The target was a tyrosine-type recombinase/integrase from Bacillaceae.

Target sequence: MEYHGINGDLIKQYITFKRSIGYALDNNYTFKMFDRFTIEQGGDFIGLTRELADKWAEKRPNESDVTQYKRVNDIINFSIYLKQLGYDTYIPRQLKSYQSTFTPYIFSKEQLVLFFTACDSIEIHRNSSIKFILPVLFRMIYGCGLRVNEALKLKNEDVNLDEGYIIVRETKNGSDRILPLSDSLKEICIQYKKGYLSKLPTFQYFFTQNNGKKYASDTVYKWFRKILL

Starting minibinder sequence: MKEIIESLENVPGYKDNAGIQFFIMFAYFKLAKSEDKNSKEQKKYIKNAKKHYKAADDDDKDLEEFVQEIIEELES

The two are predicted to dock like this:
Amino acid sequence: MEYHGINGDLIKQYITFKRSIGYALDNNYTFKMFDRFTIEQGGDFIGLTRELADKWAEKRPNESDVTQYKRVNDIINFSIYLKQLGYDTYIPRQLKSYQSTFTPYIFSKEQLVLFFTACDSIEIHRNSSIKFILPVLFRMIYGCGLRVNEALKLKNEDVNLDEGYIIVRETKNGSDRILPLSDSLKEICIQYKKGYLSKLPTFQYFFTQNNGKKYASDTVYKWFRKILL
Amino acid sequence: MKEIIESLENVPGYKDNAGIQFFIMFAYFKLAKSEDKNSKEQKKYIKNAKKHYKAADDDDKDLEEFVQEIIEELES
């Protein structure tokens, strides 16, 4: 596939990388369009600006919501790849309108409140740090669909509260993924940082013990049992 | 708890959502705890909880061991 824009060589490298780890190659048409789009926009820098990303995300004539969502997702993943290589690029936000076209059955807010109220009212005498962790941890697992171990491995550098996303690294199938934070989950994470993390040395993990150690999943499962059962 | 399970199962993509599967597992364990020991209903709820913990993370030995401890307490 021939690419002519300034991102062309990096697009080739990205596609070759994805192929080498077993991913499908249906992204080639999207990246051909993206390459042409960057040329038409007069882009002379590697990566995306917010403005370029917003123009790419605009719905095309006769384009389905699913097609729009997928091509934006493809460029999000490419932008993450570029950032991992050290390029200064904007990581686009996923389209909220596509997510809003799903109509899940009503999960009553009252039922969610019951789950989270149990976490919020924990009395902990032996390990005071867990009372700051569990309410946020439950909400991250639910709100982002994380495995417990994915949440516990989450690093501070991969939580972007300014842009409202997290990056989940080294998943079960070997690919990183970016997950949006809802406005309510973002605010909860901001309060967690102000109320707990800001009072500690800068440690690696987002959900950290007072001494910087990661929580063992076994310890967390025991607390989930105590609270939920 | 049945209302919570129904609500969670109506979220699009819940089958592949590890967090939701994990919470459904707990809901079934809570239903099992409220049933008479060794009843037909308790055994049914335990079976469903086992299905959902594997859907949440089939490669987590700590989760597997934790689940077995709960089942042993319910069945003893």

All structures and binding outcomes described here came from a structure prediction model, and none was measured.

## Candidate 1: Asn10 and Lys40

Asn10Glu/Lys40Glu left predicted affinity essentially unchanged. Binder positions 10, in helix 1, and 40, in helix 3, had no stable contact with the target before or after, so the new negative charges probably had little to act on. The starting design remained the incumbent.

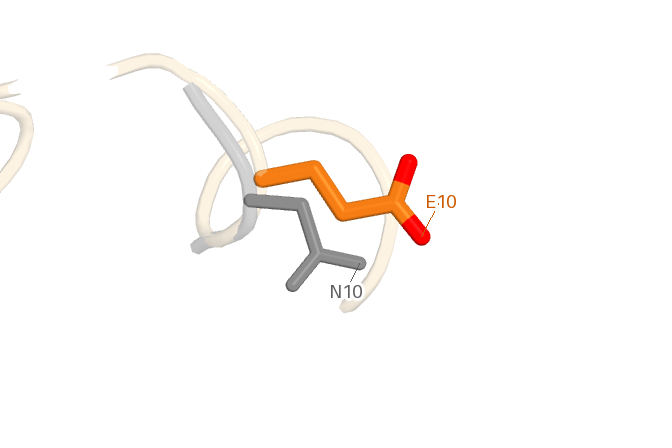
Asn10Glu, with the old binder overlaid on the new pose, the old side chain gray and the new one orange; target residues, blue in close-ups, are too distant to appear here. Dashes in these pictures mark polar contacts in a single prediction; the text goes by what most predictions agree on, which may be fewer bonds.

## Candidate 2: Lys30 and Phe66

With Lys30Arg/Phe66Asn, predicted binding was stronger. In binder helix 2, Arg30 kept the lysine's hydrogen bond to the backbone of target Leu228. In helix 4, Asn66 lay against target Tyr221 and Arg225, as phenylalanine had, and added hydrogen bonds to target Asp218 and Arg225. Binder Asp62 also gained a hydrogen bond to the Asp218 backbone.

An amide can both donate and accept hydrogen bonds, which may suit this charged patch better than a nonpolar ring, although neither mutation was tested alone. Both were carried forward.

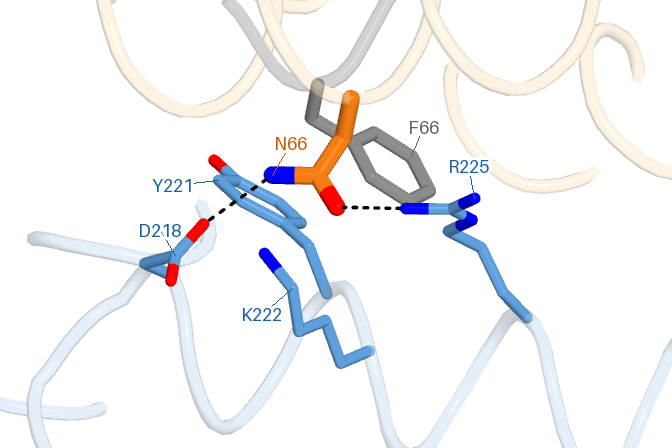
Phe66Asn with target Asp218, Tyr221, Lys222 and Arg225.

## Candidate 3: Ile4 and Asn66

Ile4Val/Asn66Phe decreased predicted affinity. The shorter valine in binder helix 1 lost isoleucine's contact with target Phe115. Phe66 still rested on target Tyr221 and Arg225, but the hydrogen bonds from position 66 disappeared, as did the one from binder Asp62 to the target Asp218 backbone. These polar losses plausibly mattered, though valine could have contributed. The incumbent was kept.

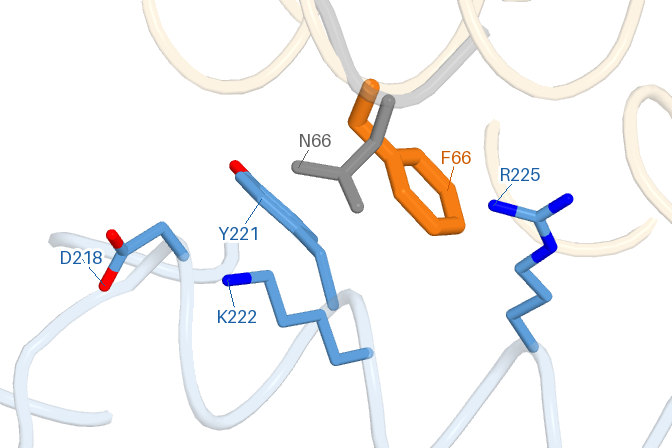
Asn66Phe beside target Asp218, Tyr221, Lys222 and Arg225.

## Candidate 4: Tyr14, Phe22, Arg30 and Glu73

Tyr14Lys/Phe22Met/Arg30Gln/Glu73Ala made predicted binding much weaker. In binder helix 2, Phe22 had touched target Val148, Tyr221 and Phe224, whereas methionine missed Tyr221. Gln30 lay against target Leu228 without arginine's backbone hydrogen bond. In helix 4, Ala73 gave up a salt bridge to target Arg225 and only grazed Leu229. Binder loop position 14 had no lasting contact either way. Any of these losses could have contributed, and all four mutations were dropped.

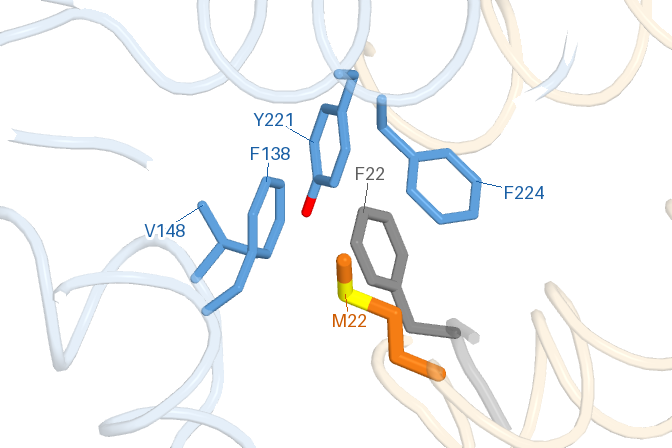
Phe22Met among target Phe138, Val148, Tyr221 and Phe224.

## Candidate 5: Phe22, Phe26, Arg30 and Leu63

For Phe22Leu/Phe26Trp/Arg30Gln/Leu63Phe, predicted affinity decreased sharply. The binder could not be placed reliably, leaving its new contacts unknown. In the incumbent, Phe26 in helix 2 covered target Phe224, Arg225, Leu228 and Leu229, while Phe22 and helix 4's Leu63 both met target Tyr221. Reshaping several packed side chains together may have spoiled the fit. The incumbent stood.

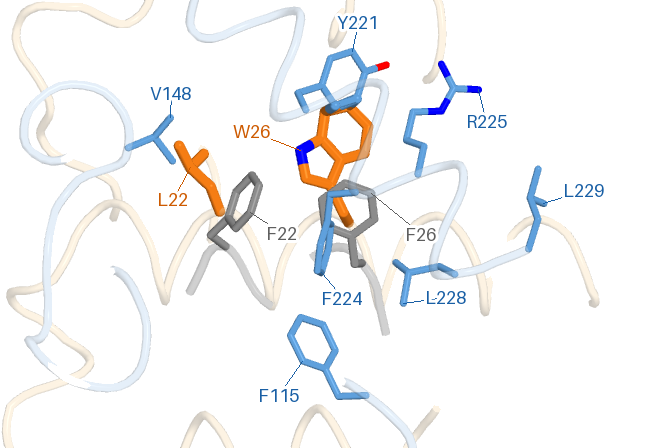
Phe26Trp and Phe22Leu with target Phe115, Val148, Tyr221, Phe224, Arg225, Leu228 and Leu229.

## Candidate 6: Gly19 and Lys33

Gly19Gln/Lys33Arg, both in binder helix 2, gave far weaker predicted binding. Gly19 had brushed target Ile141, Gly145 and Leu146, while glutamine pressed against Gly145. Arg33 kept the hydrogen bond to the target Leu229 backbone and added packing there.

The binder shifted, separating its Ile20 from target Tyr142 and its Phe22 from target Val148, while gaining contacts with target Phe107 and Lys222. Position 19 may lack room for a long side chain, though that mutation was not isolated. Neither was retained.

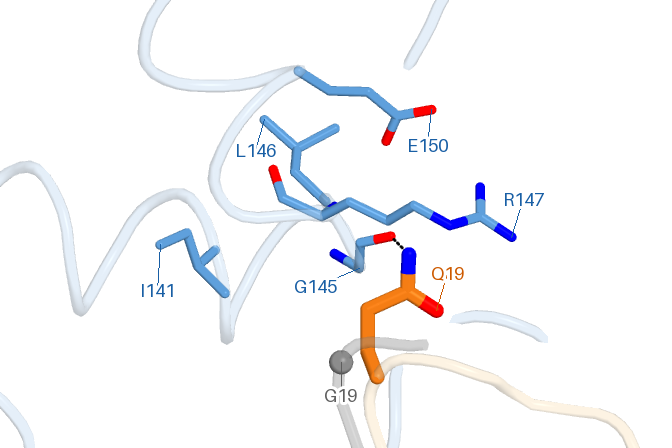
Gly19Gln near target Ile141, Gly145, Leu146, Arg147 and Glu150.

## Candidate 7: Leu63

Leu63Tyr alone greatly decreased predicted affinity. Tyrosine contacted target Tyr221 as leucine had, but the binder moved. Helix 1 gained contacts with target Phe107 and Gln111, while binder Ile20 left target Tyr142 and binder Asp57 lost its salt bridge to target Arg147. The larger, more polar ring probably could not be accommodated in the original pose. Leu63 stayed.

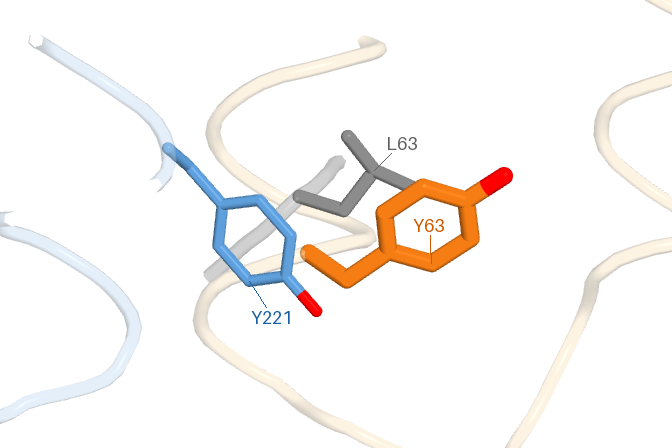
Leu63Tyr with target Tyr221.

## Candidate 8: Ile4, Phe22, Leu63 and Glu69

After Ile4Trp/Phe22Val/Leu63Val/Glu69Trp, predicted binding was much weaker. No trustworthy pose emerged, so new contacts could not be assigned. The valines shortened two side chains that had met target Tyr221. Tryptophans replaced binder Ile4, which had touched target Phe115, and helix 4's Glu69, which had formed a salt bridge with target Arg225. Poorer packing and lost charge pairing were both possible causes. The incumbent was unchanged.

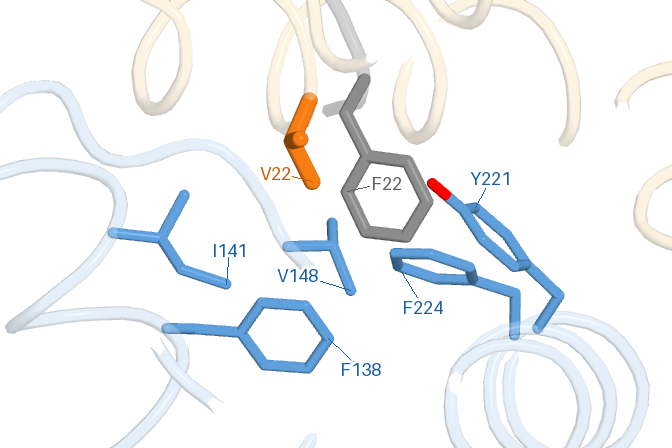
Phe22Val with target Phe138, Ile141, Val148, Tyr221 and Phe224.

## Candidate 9: Ala18, Ala27, Asp62 and Ile70

Ala18Leu/Ala27Tyr/Asp62Glu/Ile70Met produced a large decrease in predicted affinity. In binder helix 2, Leu18 kept alanine's contact with target Arg147, and Tyr27 newly reached target Leu228. In helix 4, Glu62 lost aspartate's hydrogen bonds to target Ser217 and the Asp218 backbone, yet stayed near Asp218's negative charge. Met70 held target Arg225 but lost Leu229.

The pose shifted, and binder Phe26 and Phe29 also left target Leu229. New polar contacts with target Ser217 and Lys222 apparently did not compensate. No single mutation could be blamed, and none was kept.

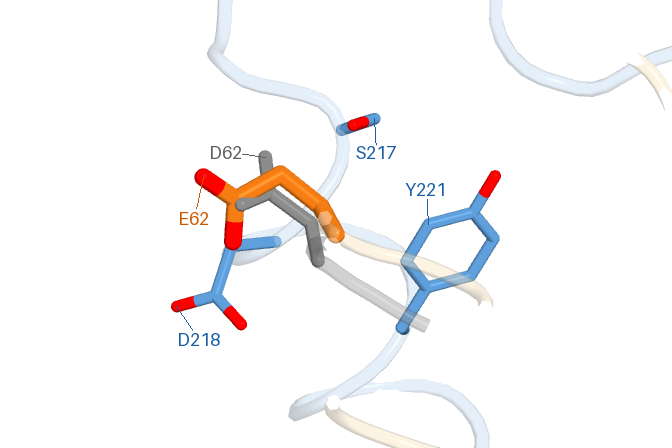
Asp62Glu beside target Ser217, Asp218 and Tyr221.

## Candidate 10: Tyr53

Tyr53Ala increased predicted affinity. Neither side chain at this position in binder helix 3 made a stable target contact, although binder Val11 now met target Tyr105. Removing the ring may have let the helices settle differently, but the contacts offered no direct explanation. This candidate became the incumbent.

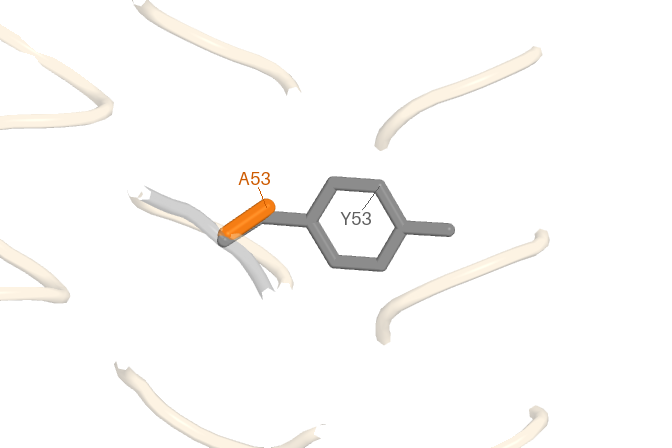
Tyr53Ala, with the old binder overlaid on the new pose and no target residue near enough to draw.

## Candidate 11: Ser7

With Ser7Ala, predicted binding was about the same. Serine's glancing contact from binder helix 1 to target Tyr105 vanished, and binder Leu8 gained one with target Phe107. The hydroxyl seemed to contribute little. The incumbent kept Ser7.

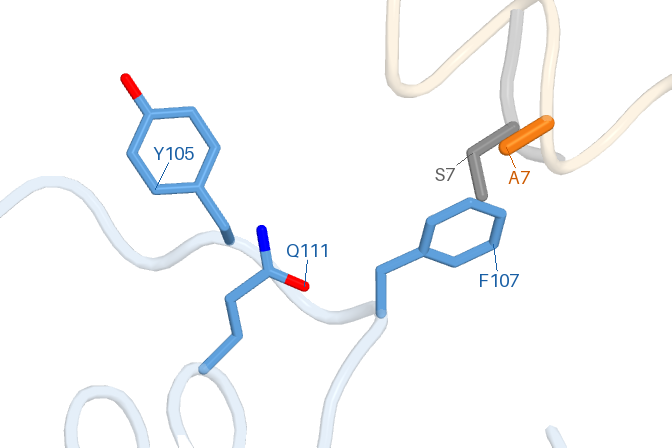
Ser7Ala near target Tyr105, Phe107 and Gln111.

## Candidate 12: Ser7, Asn10, Glu65 and Glu75

Ser7Gly/Asn10Ser/Glu65Lys/Glu75Gln gave stronger predicted binding. In binder helix 4, Lys65 formed a salt bridge with target Asp218, where glutamate had made no lasting contact. Gly7 skimmed target Phe107 as well as Tyr105, and binder positions 10 and 75 stayed off the interface. Binder Phe29 and Arg30 gained packing against target Leu228, while binder Phe26, Phe29 and Ile70 lost target Leu229.

Reversing the charge near acidic Asp218 was a plausible source of the gain, but was not tested separately. All four mutations entered the incumbent.

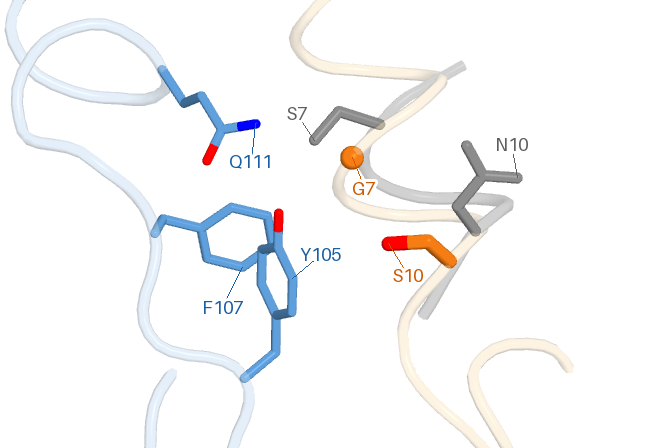
Ser7Gly and Asn10Ser with target Tyr105, Phe107 and Gln111.

## Candidate 13: Phe23 and Phe29

Phe23Met/Phe29Val decreased predicted affinity steeply. In binder helix 2, Phe23 had nestled among target Phe115, Phe116, Phe138 and Tyr142. Methionine kept only Tyr142 and added Phe107. Val29 still touched target Leu228, but binder Asp60 lost its hydrogen bond to target Tyr221. The aromatic cluster probably prefers a ring, although Val29 could also have been costly. Both phenylalanines were retained.

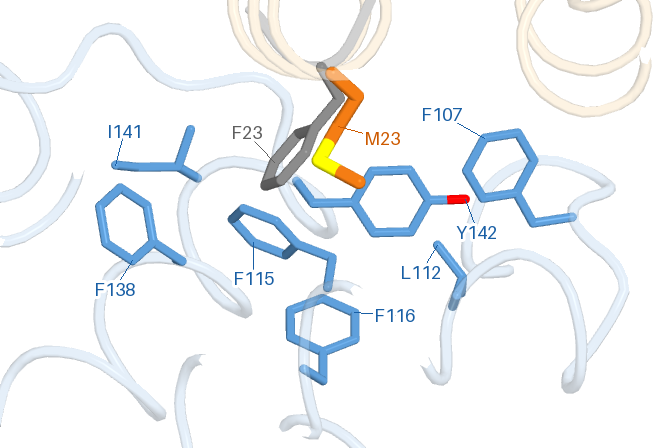
Phe23Met among target Phe107, Leu112, Phe115, Phe116, Phe138, Ile141 and Tyr142.

## Candidate 14: Ile4

Ile4Ser made no appreciable difference to predicted affinity. Isoleucine had contacted target Gln111 and Leu112, and serine kept only Gln111. Hydrophobic bulk therefore seemed dispensable here, suggesting that Asn66Phe drove the decrease in candidate 3, albeit in a different background. The incumbent stayed.

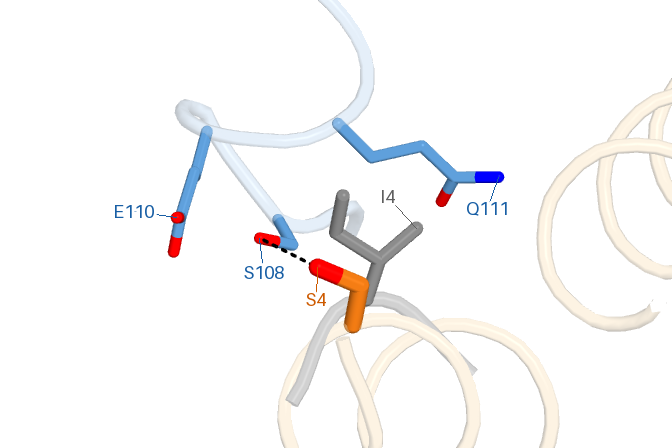
Ile4Ser near target Ser108, Glu110 and Gln111, with the old binder overlaid on the new pose.

## Candidate 15: Phe29

Phe29Leu made predicted binding far weaker. Leucine kept the contact with target Leu228 and even added Phe224, so local contacts did not explain the result. Farther away, binder Phe22 lost its packing against target Tyr221, binder Asp60 lost its hydrogen bond to that residue, and contacts around target Arg147 rearranged. The same hydrogen bond had disappeared in the Val29 candidate, so the ring may support the wider interface indirectly. The mutation was discarded.

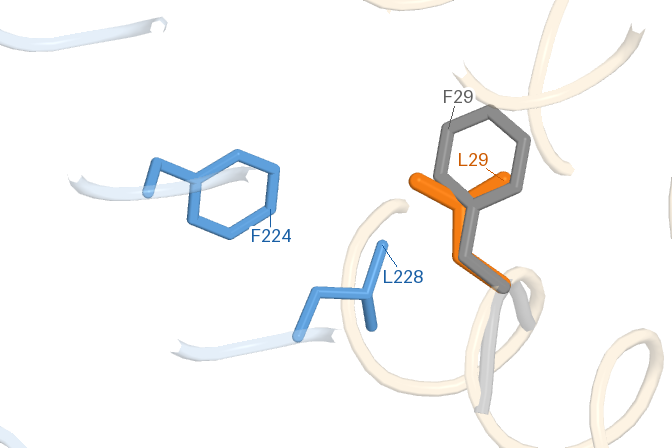
Phe29Leu with target Phe224 and Leu228.

## The final design

Candidate 12 was the overall best, with predicted binding far stronger than at the start. It carried Ser7Gly/Asn10Ser/Lys30Arg/Tyr53Ala/Glu65Lys/Phe66Asn/Glu75Gln.

Final sequence: MKEIIEGLESVPGYKDNAGIQFFIMFAYFRLAKSEDKNSKEQKKYIKNAKKHAKAADDDDKDLEKNVQEIIEELQS

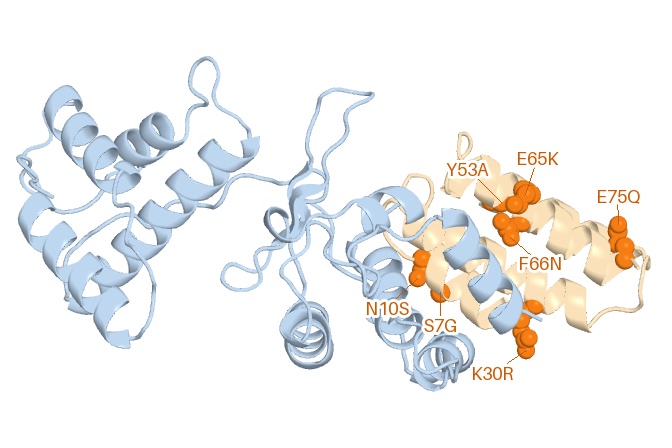
The final complex, with the target pale blue, the binder pale orange and side chains that differ from the start as orange spheres.

## What the predictions favored

The predictions favored phenylalanines at binder positions 22, 23, 26 and 29 in helix 2, covering a hydrophobic target surface that included Phe115, Phe138, Tyr142, Phe224 and Leu228. Only Phe29 was tested alone. Farther along, the long basic side chains of binder Arg30 and Lys33 donated hydrogen bonds to the target backbone at Leu228 and Leu229.

On helix 4, they favored leucine at 63 against target Tyr221, surrounded by polar partners: Asp62 for target Ser217, Lys65 and Asn66 for target Asp218, and Asn66 and Glu69 for target Arg225. Support for these polar choices came from combined mutations. Away from the interface, alanine was preferred to tyrosine at 53, while binder positions 4, 7, 10 and 40 tolerated some change.

The changes to avoid, by these predictions, were leucine at 29 and tyrosine at 63. Less certainly, they argued against replacing the other helix 2 phenylalanines in this patch, enlarging Gly19 or lengthening Asp62.